# Editing a minibinder against a putative pre-16S rRNA nuclease

The starting design was a 74-residue minibinder that set three helices against a putative pre-16S rRNA nuclease from Saprospiraceae. Every structure and binding outcome here came from computation rather than experiment.

Target sequence: MGRIMGIDFGLKRTGISVTDPEQIIVKGLDTQETSGVLNFIVTYGVQEKLDEIVVGYPFVEGAWGDRRFKEKLDKFVADLKKAFPLIPITLHDERNTSVNAREIMSRSGLKKSQREDKGLLDRTSAILILQEYLGHI

Starting binder sequence: HKLSKKEQKELYKMYAKFVRKMRKMKKEGASDKERYKVRTKFFREILKKFGENVFEPLFGDDLSVMYAKFKASQ

Modelled complex:
Amino acid sequence: MGRIMGIDFGLKRTGISVTDPEQIIVKGLDTQETSGVLNFIVTYGVQEKLDEIVVGYPFVEGAWGDRRFKEKLDKFVADLKKAFPLIPITLHDERNTSVNAREIMSRSGLKKSQREDKGLLDRTSAILILQEYLGHI
Amino acid sequence: HKLSKKEQKELYKMYAKFVRKMRKMKKEGASDKERYKVRTKFFREILKKFGENVFEPLFGDDLSVMYAKFKASQ
């Protein structure tokens, strides 16, 4: 059994999560600069078997106030499909599960410095995407 | 509070059983209400057996993120 990967795409930074091979534990990976994230994922997929890649996708019209974001996200998804033609690339609808990772962290009793850690926020968002998709939450 | 090796093994077994059940329920079309009940029971059992400190450290930790989301939804 291979791992499932979750992706929270951003213009500058991209959050990534993966399961273990039994697909029980969801773990956040170090946040990646978006400019190099495709190469990172391809390299990861050479080292670890991937069964599926799940990309968070805000299907809400008007949420695309920045057309550049939509274009970059759609291109990223297309590039993933080209790089991984044999595994599913799934778009996970974030509209009904759009709890802000920052808001969750503020309710968890974290210190201000932890809530403002951008890497921590990106990892948390990527974990939530995968947990929601898998039905763990 | 740091979990013993025995406690860590038990936590993993409880968590694996819980997530497998939740995935099966989702695949079979169980209602949000039914899944909420199962999730609530799981967190009550974990809190009773291990206390809230089991959810530390946060961030990058599957269970801690899940619990934080659960608390936010109450």
């Amino acid at each position: 059994m291979g791992r499932i990967m979750g992706i929270d795409f951003g213009l500058k930074r991209t959050g990534i999560s993966v399961t273990d091979p039994e697909q029980i534990i969801v773990k956040g990976l170090d946040t990646q600069e978006t400019s190099g994230v495709l190469n990172f994922i391809v390299t990861y997929g050479v080292q670890e078997k991937l069964d599926e890649i799940v990309v968070g996708y805000p299907f809400v019209e008007g949420a695309w106030g920045d057309r550049r974001f939509k274009e970059k996200l759609d291109k990223f998804v297309a590039d993933l499909k080209k790089a991984f033609p044999l595994i599913p690339i799934t778009l996970h609808d974030e509209r009904n599960t759009s709890v802000n990772a920052r808001e969750i962290m503020s309710r968890s009793g974290l210190k201000k410095s932890q809530r403002e850690d951008k890497g921590l926020l990106d990892r948390t968002s990527a974990i939530l995407i995968l947990q929601e998709y898998l039905g763990h939450i | 509070h740091k979990l013993s090796k025995k406690e860590q093994k038990e936590l993993y077994k409880m968590y694996a059983k819980f997530v497998r059940k939740m995935r099966k329920m989702k695949k079979e079309g169980a209602s949000d209400k039914e899944r909420y009940k199962v999730r609530t029971k799981f967190f009550r059992e974990i809190l009773k057996k291990f206390g809230e400190n089991v959810f530390e450290p946060l961030f990058g930790d599957d269970l801690s993120v899940m619990y934080a989301k659960f608390k936010a939804s109450q």

On binder helix 1, Tyr12, Tyr15, Ala16, Val19 and Arg20 covered a target loop containing Ile24 and Ile25. Binder Met22, Arg23 and Lys26, together with Arg35 and Arg39 of helix 2, met the end of the target chain, from Glu132 to Ile137. On helix 3, Asp62 hydrogen-bonded to target Val26 and Gln131, while binder Val65, Met66, Lys69 and Ala72 lay along the target's helices.

## 1. Arg39→Leu, Phe59→Tyr, Asp61→Asn

Together, Arg39→Leu, Phe59→Tyr and Asp61→Asn were computed to be neutral, so the starting design remained the parent sequence, the best so far and the base for further edits. Leu39 rested on target Ile137 as arginine had. Tyr59 only grazed target Leu120 and Arg123, and Asn61 was as marginal as the aspartate before it. Binder Asp62 lost its side-chain hydrogen bond to target Gln131 with no evident net cost.

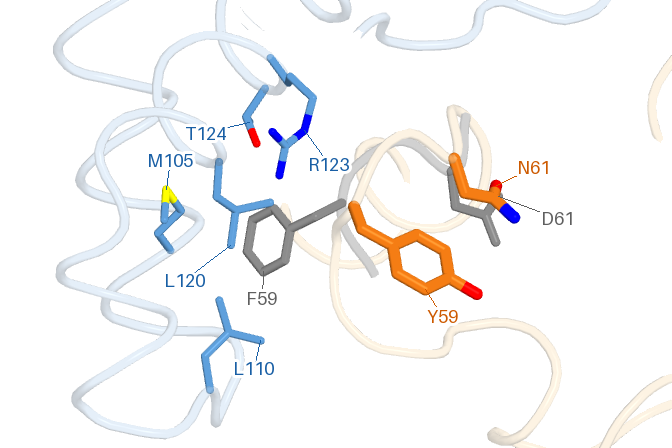
Phe59→Tyr and Asp61→Asn are shown with old side chains in gray, new ones in orange, and target residues including Leu120, Arg123 and Thr124 in blue. Only one of the repeated predictions is pictured each time, with dashes for its possible hydrogen bonds; the text follows the consensus of the predictions, so the two can differ.

## 2. Met22→Ile, Val54→Ala

The design carrying Met22→Ile and Val54→Ala was computed to be unfavorable. Met22 had lain against target His136, whereas isoleucine met Gly135. Nearby, binder Arg23 stopped packing against that histidine, and binder Lys26 and Arg35 each lost a hydrogen bond to target backbone. The branched side chain may have disturbed its neighbors, though loop position 54, which had no lasting target contact, could have acted indirectly.

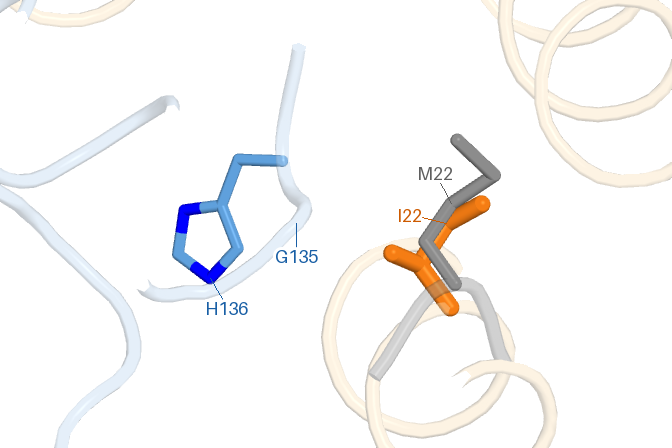
Met22→Ile is shown beside target Gly135 and His136.

## 3. Arg23→Asp, Gly60→Val, Asp62→Glu

Combining Arg23→Asp, Gly60→Val and Asp62→Glu was computed to be strongly unfavorable. The binder could not be placed reliably, so there were no new contacts to interpret. In the parent sequence, Arg23 had hydrogen-bonded to target Gln23 and touched Leu134 and His136, while Asp62 had linked target Val26 and Gln131. Altering both anchors, while replacing a flexible loop glycine, may have removed too much support.

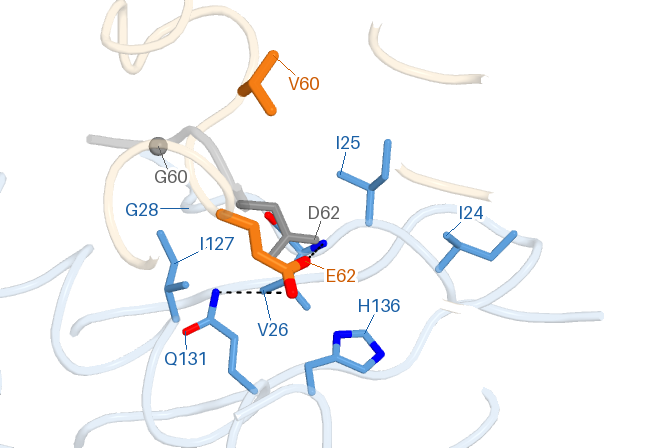
Asp62→Glu and Gly60→Val appear with target Ile25, Val26, Gly28 and Gln131.

## 4. Phe18→Met, Val19→Ala, Arg35→Leu

The edits Phe18→Met, Val19→Ala and Arg35→Leu were computed to be unfavorable by a wide margin. Leucine's side chain could not replace the hydrogen bonds from Arg35 to the backbone of target Gly135 and Ile137. The smaller Ala19 kept target His136 but no longer reached Ile24, and binder positions 18 and 23 lost touch with the histidine. Both polar and nonpolar losses probably contributed.

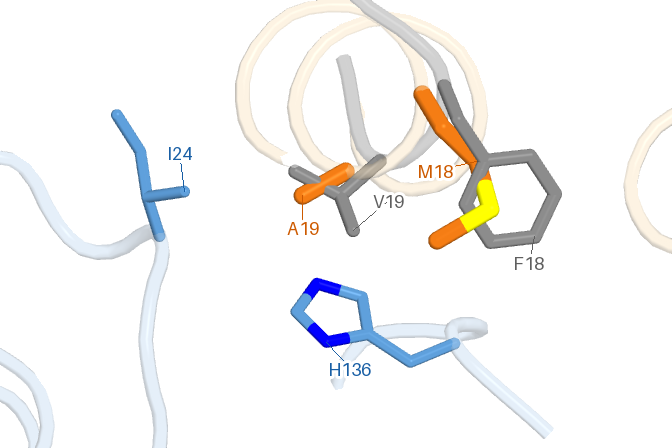
Val19→Ala and Phe18→Met are drawn with target Ile24 and His136.

## 5. Phe18→Arg, Lys26→Arg, Arg39→Lys

With Phe18→Arg, Lys26→Arg and Arg39→Lys, the design was computed to be unfavorable. Arg18 gained a hydrogen bond to the backbone of target His136. However, Arg26 traded lysine's bonds to the backbone of target Glu132 and Tyr133 for packing against Gly135. Lys39 left target Ile137, and binder Arg35 lost its bond to target Gly135. Keeping a positive charge had not ensured keeping the contacts.

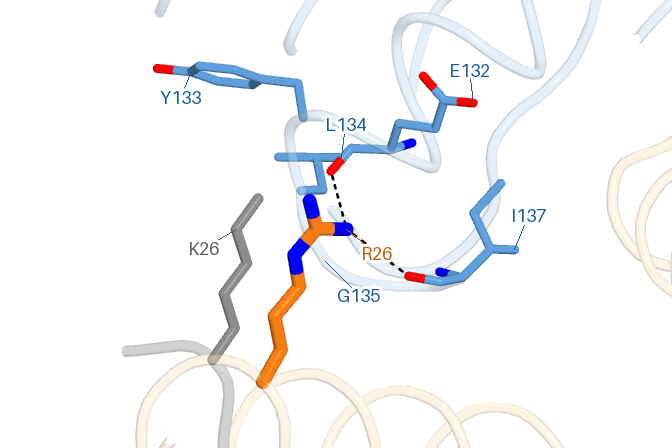
Lys26→Arg is shown near target Glu132, Tyr133 and Gly135.

## 6. Tyr12→His, Met22→Tyr

Pairing Tyr12→His with Met22→Tyr was computed to be unfavorable. His12 still touched target Ile25, and Tyr22 extended methionine's contact with target His136 to Ile137. Yet binder Lys26 lost its hydrogen bonds to target Glu132 and Tyr133, as did binder Arg35 to target Gly135. The ring may have crowded this polar network, outweighing a new backbone bond between binder Asp62 and target Val26.

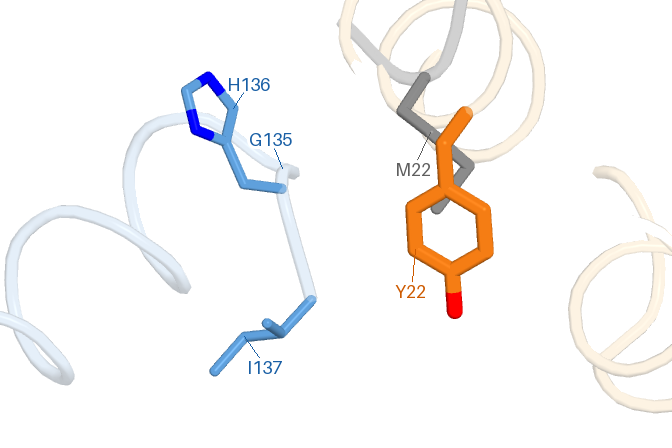
Met22→Tyr appears alongside target Gly135, His136 and Ile137.

## 7. Asp62→Glu, Ala72→Leu

The helix 3 edits Asp62→Glu and Ala72→Leu were computed to be unfavorable. Glutamate, one carbon longer, lost aspartate's side-chain hydrogen bonds to target Val26 and Gln131. Leu72 added contact with target Glu103 and Ile104, but its backbone no longer bonded to Arg107. At either site, a larger residue may have spoiled the spacing needed for hydrogen bonding.

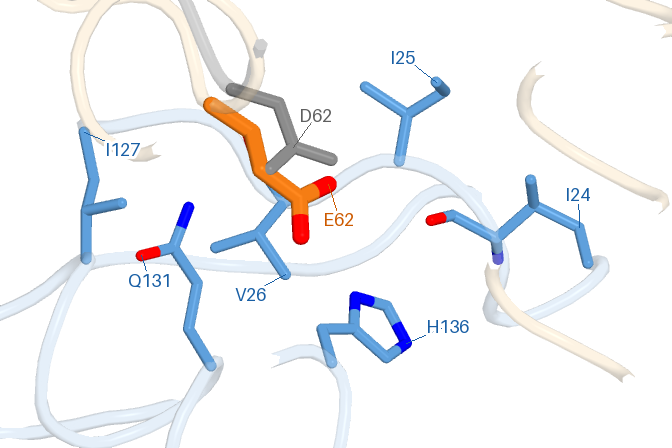
Asp62→Glu is drawn among target Ile25, Val26 and Gln131.

## 8. Phe59→Met, Asp62→Ser

Phe59→Met with Asp62→Ser was computed to make little difference, and the parent sequence stood. Neither residue at loop position 59 held a target contact. Ser62 preserved the side-chain hydrogen bond to the backbone of target Val26 and added one between the two backbones. A short polar residue therefore seemed adequate beside this strand, although binder Arg23 lost some contact with target Gln23 and His136.

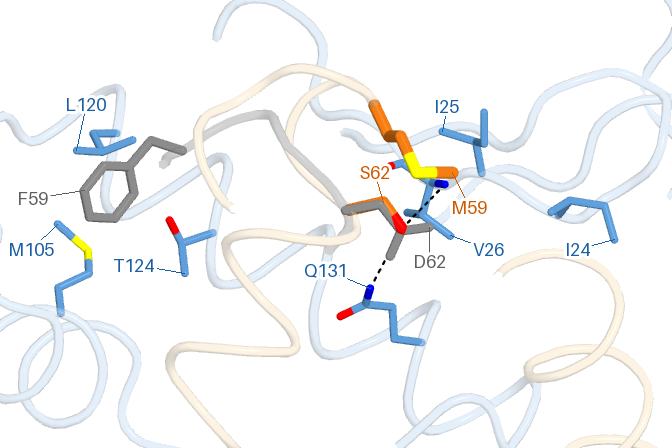
Asp62→Ser and Phe59→Met are shown with target Ile25, Val26, Leu120 and Gln131.

## 9. Phe59→Met, Asp61→Glu, Lys69→Tyr

Combining Phe59→Met, Asp61→Glu and Lys69→Tyr was computed to be favorable, and this design became the parent sequence. Asp61 had only brushed target Ile127. The longer Glu61 packed against it, hydrogen-bonded to the backbone of target Gly28 and formed a salt bridge, a pairing of opposite charges, with target Arg123.

Tyr69 kept lysine's contacts with target Ile104 and Ile137 and added Leu128, a nonpolar setting suited to a ring. Met59 now reached target Ile25. Glutamate's reach offered a plausible explanation, but the edits' contributions could not be separated.

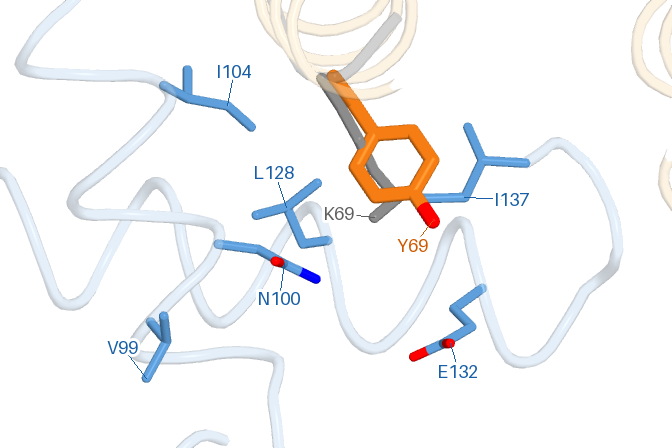
Lys69→Tyr appears among target Val99, Ile104, Leu128 and Ile137.

## 10. Val19→Asp, Asp62→Ser

Against the new parent sequence, Val19→Asp and Asp62→Ser were computed to be strongly unfavorable. Asp19 kept valine's contacts and even hydrogen-bonded to target His136, but it placed a charge against nonpolar target Ile24. Binder Met22 and Arg23 also each lost an interaction with the histidine. Since Ser62 still bonded to target Val26 and had been tolerated in design 8, partial burial of Asp19 was the likelier cause.

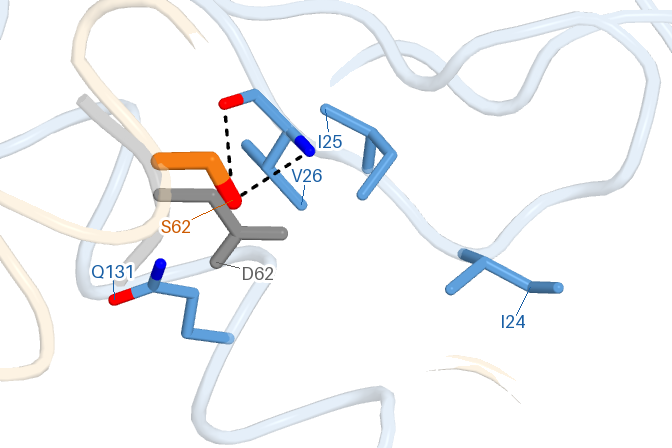
Asp62→Ser is shown beside target Ile24, Ile25, Val26 and Gln131.

## 11. Leu58→Ser, Ala68→Leu

The design with Leu58→Ser and Ala68→Leu was computed to be favorable, and both edits were carried forward. Ala68 had touched target Ile104, whereas leucine reached out to Ser108 and Leu110. Covering the nonpolar side chain of target Leu110 may have helped, as may renewed packing of binder helix 1 against target Ile24 and Ile25. Loop position 58 had no persistent target contact before or after, leaving its role unclear.

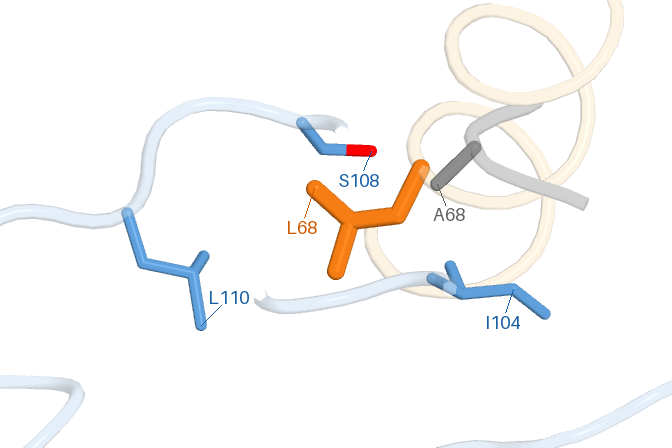
Ala68→Leu is drawn with target Ile104, Ser108 and Leu110.

## 12. Lys26→Glu, Glu61→Gln

Introducing Lys26→Glu and Glu61→Gln was computed to be unfavorable. Uncharged Gln61 kept the hydrogen bond to target Gly28 but lost the Arg123 salt bridge and Ile127 packing, suggesting that charge mattered along with length. Glu26 lost lysine's bond to the backbone of target Glu132, as expected of a carboxylate with no hydrogen to donate. Either edit could have been responsible.

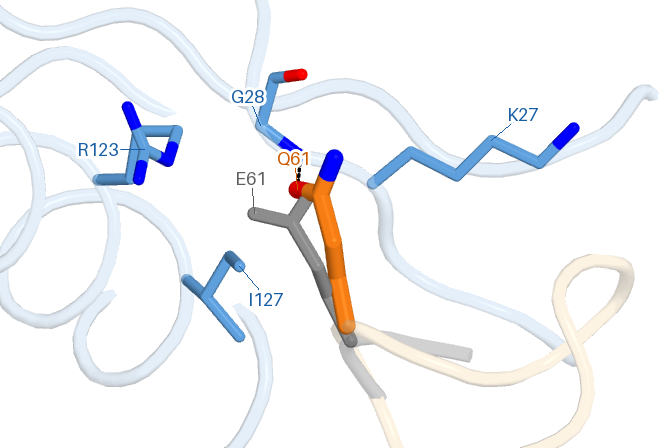
Glu61→Gln appears with target Gly28, Arg123 and Ile127.

## 13. Tyr15→Phe, Ala72→Leu

Tyr15→Phe and Ala72→Leu together were computed to be highly unfavorable. Phe15 retained tyrosine's packing against target Ile24 and Ile25. Leu72 spread onto target Asn100 and Glu103 but again lost the backbone hydrogen bond to Arg107, while binder Leu68 shifted from target Leu110 to Ile104. Added bulk may have displaced helix 3, though the contacts did not fully explain so large a decline.

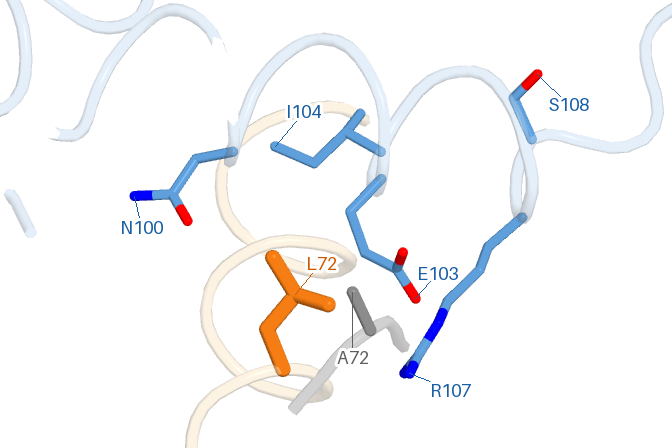
Ala72→Leu is shown against target Asn100, Glu103, Ile104 and Arg107.

## 14. Glu61→Trp, Ala72→Ser

With Glu61→Trp and Ala72→Ser, the outcome was computed to be strongly unfavorable. Tryptophan gave up glutamate's interactions with target Gly28, Arg123 and Ile127 and merely skimmed Val26. Ser72 stayed against target Ile104 and Arg107 but lacked the backbone hydrogen bond, so even a small replacement could accompany its loss. Binder Asp62 also lost its side-chain bond to target Gln131. These polar losses probably added up.

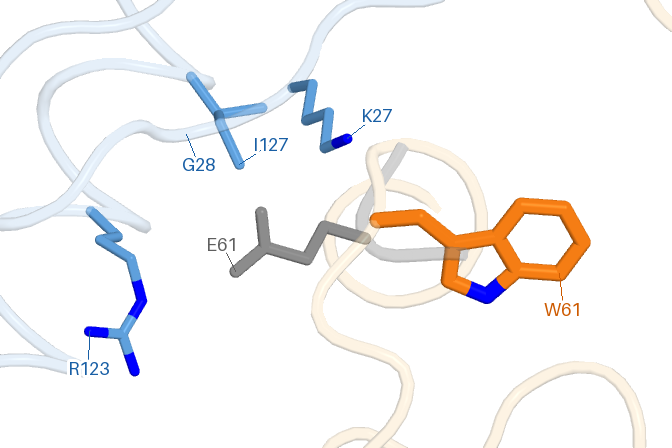
Glu61→Trp is drawn near target Lys27, Gly28, Arg123 and Ile127.

## 15. Met66→Gln, Ala72→Ile

The pair Met66→Gln and Ala72→Ile was computed to be unfavorable. The more polar Gln66 kept target Ile137 but lost His136, which also parted from binder Met22. Like leucine, Ile72 reached target Asn100 and Glu103 without keeping the hydrogen bond to Arg107. The result fitted a preference for alanine, although poorer coverage of the histidine could also have accounted for it.

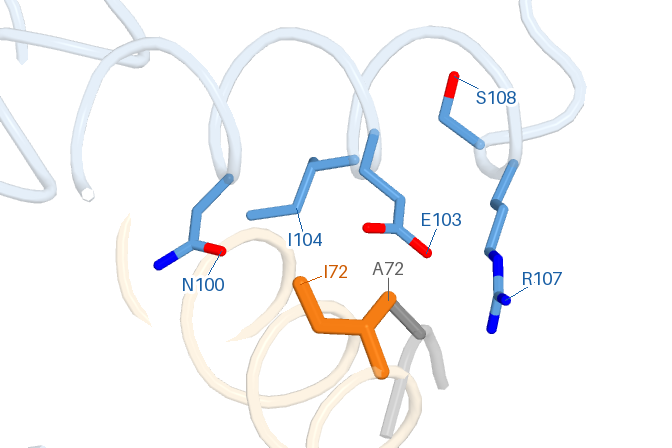
Ala72→Ile appears beside target Asn100, Glu103 and Arg107.

## 16. Met22→Gln, Ser64→Phe

Met22→Gln and Ser64→Phe were computed to be favorable, and both entered the parent sequence. Ser64 had made no stable target contact, whereas phenylalanine joined binder Leu68 against target Leu110. Gln22, unbranched near the backbone like methionine, stayed on target His136.

Binder Arg23 gained hydrogen bonds to the backbone of target Leu134 and Gly135, and binder Lys26 to that of target Ile137. These bonds and the new nonpolar contact apparently outweighed the withdrawal of binder Tyr12, Tyr15 and Val19 from target Ile24, though neither edit was tested alone.

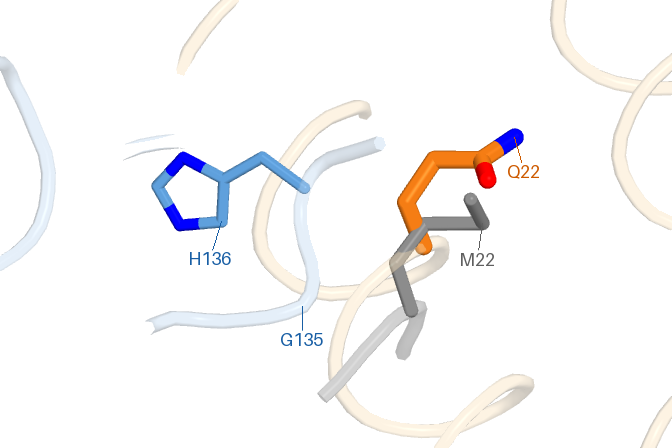
Met22→Gln is shown with target Gly135 and His136.

## 17. Arg23→Lys, Pro57→Thr, Asp62→Ser

The design combining Arg23→Lys, Pro57→Thr and Asp62→Ser was computed to be unfavorable. Arginine's side chain had hydrogen-bonded to target Gln23, Leu134 and His136, but lysine kept only the backbone link to Gly135. Ser62 preserved aspartate's hydrogen bonds, and loop position 57 stayed out of the interface. The likeliest cost was the loss of arginine's guanidinium group, which could donate to several partners at once.

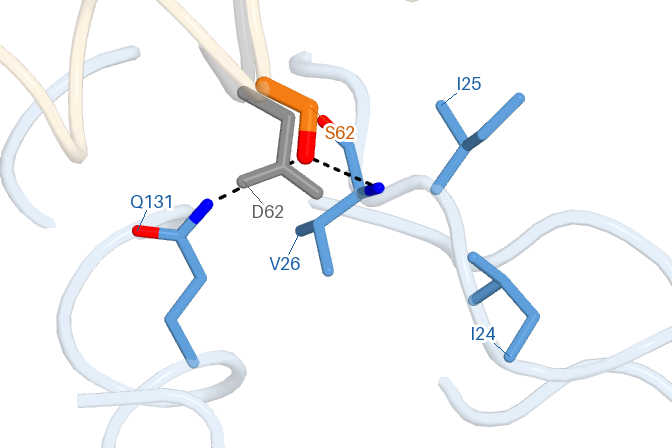
Asp62→Ser is drawn alongside target Ile25, Val26 and Gln131.

## 18. Arg20→Ser, Glu61→Ala, Lys71→Ile

Arg20→Ser, Glu61→Ala and Lys71→Ile were computed to be unfavorable by a large margin. Ser20 lost arginine's salt bridge to target Glu22, and Ala61 lost both the bridge to target Arg123 and the hydrogen bond to Gly28. Binder Arg23 also let go of target Gly135 and His136. Because Ile71 touched target Ser108 as lysine had, the two shortened side chains were the more probable causes.

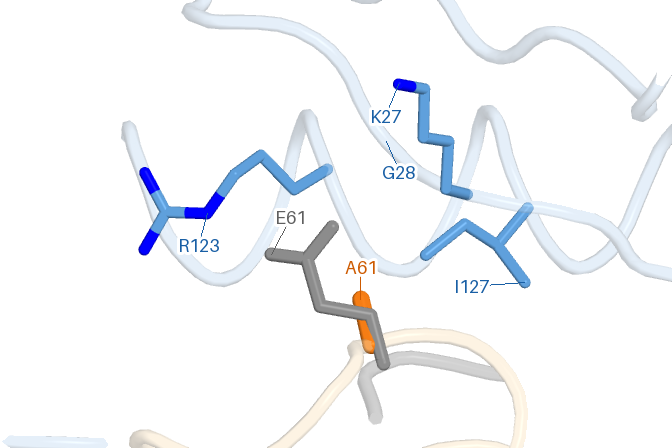
Glu61→Ala appears near target Gly28, Arg123 and Ile127.

## The best design and what the predictions favored

Design 16 was the best overall, with predicted binding far more favorable than at the start. It carried Met22→Gln, Leu58→Ser, Phe59→Met, Asp61→Glu, Ser64→Phe, Ala68→Leu and Lys69→Tyr.

Final binder sequence: HKLSKKEQKELYKMYAKFVRKQRKMKKEGASDKERYKVRTKFFREILKKFGENVFEPSMGEDLFVMYLYFKASQ

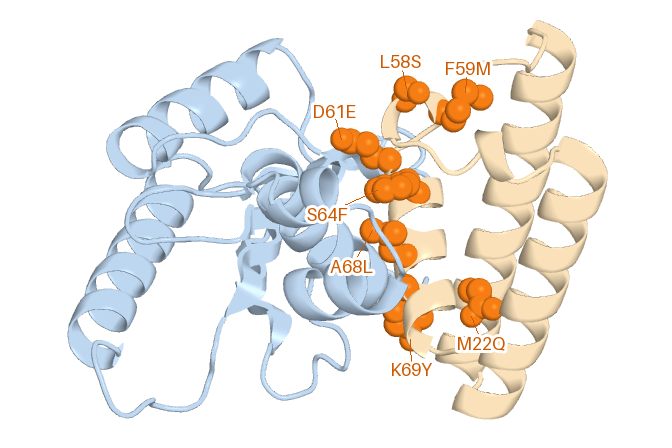
The whole final complex is shown with the target in pale blue, the binder in pale orange and side chains that differ from the start as orange spheres.

Because edits always came in groups, preferences at single positions remained inferences. On binder helix 3, the predictions favored glutamate at 61, reaching target Gly28 and Arg123, and a short hydrogen-bonding residue at 62, aspartate or possibly serine, beside target Val26. They favored large nonpolar residues at 64 and 68 over target Leu110, tyrosine at 69 against target Val99 and Ile137, and alanine at 72 next to target Arg107. Binder Met66 and the never-edited Val65 completed this face.

On helices 1 and 2, the predictions favored Arg23, Lys26 and Arg35 as hydrogen-bond donors to the backbone at the target's chain end. Binder Val19 and a flexible glutamine or methionine at 22 suited target His136, while binder Arg20 paired with target Glu22.

The changes to avoid, by these predictions, were acidic residues at binder positions 19, 23 and 26, isoleucine or tyrosine at 22, glutamate at 62, anything larger than alanine at 72, and removal of Glu61 or Arg35. Even exchanges between lysine and arginine at 23 and 26 came with lost hydrogen bonds and poorer predicted binding.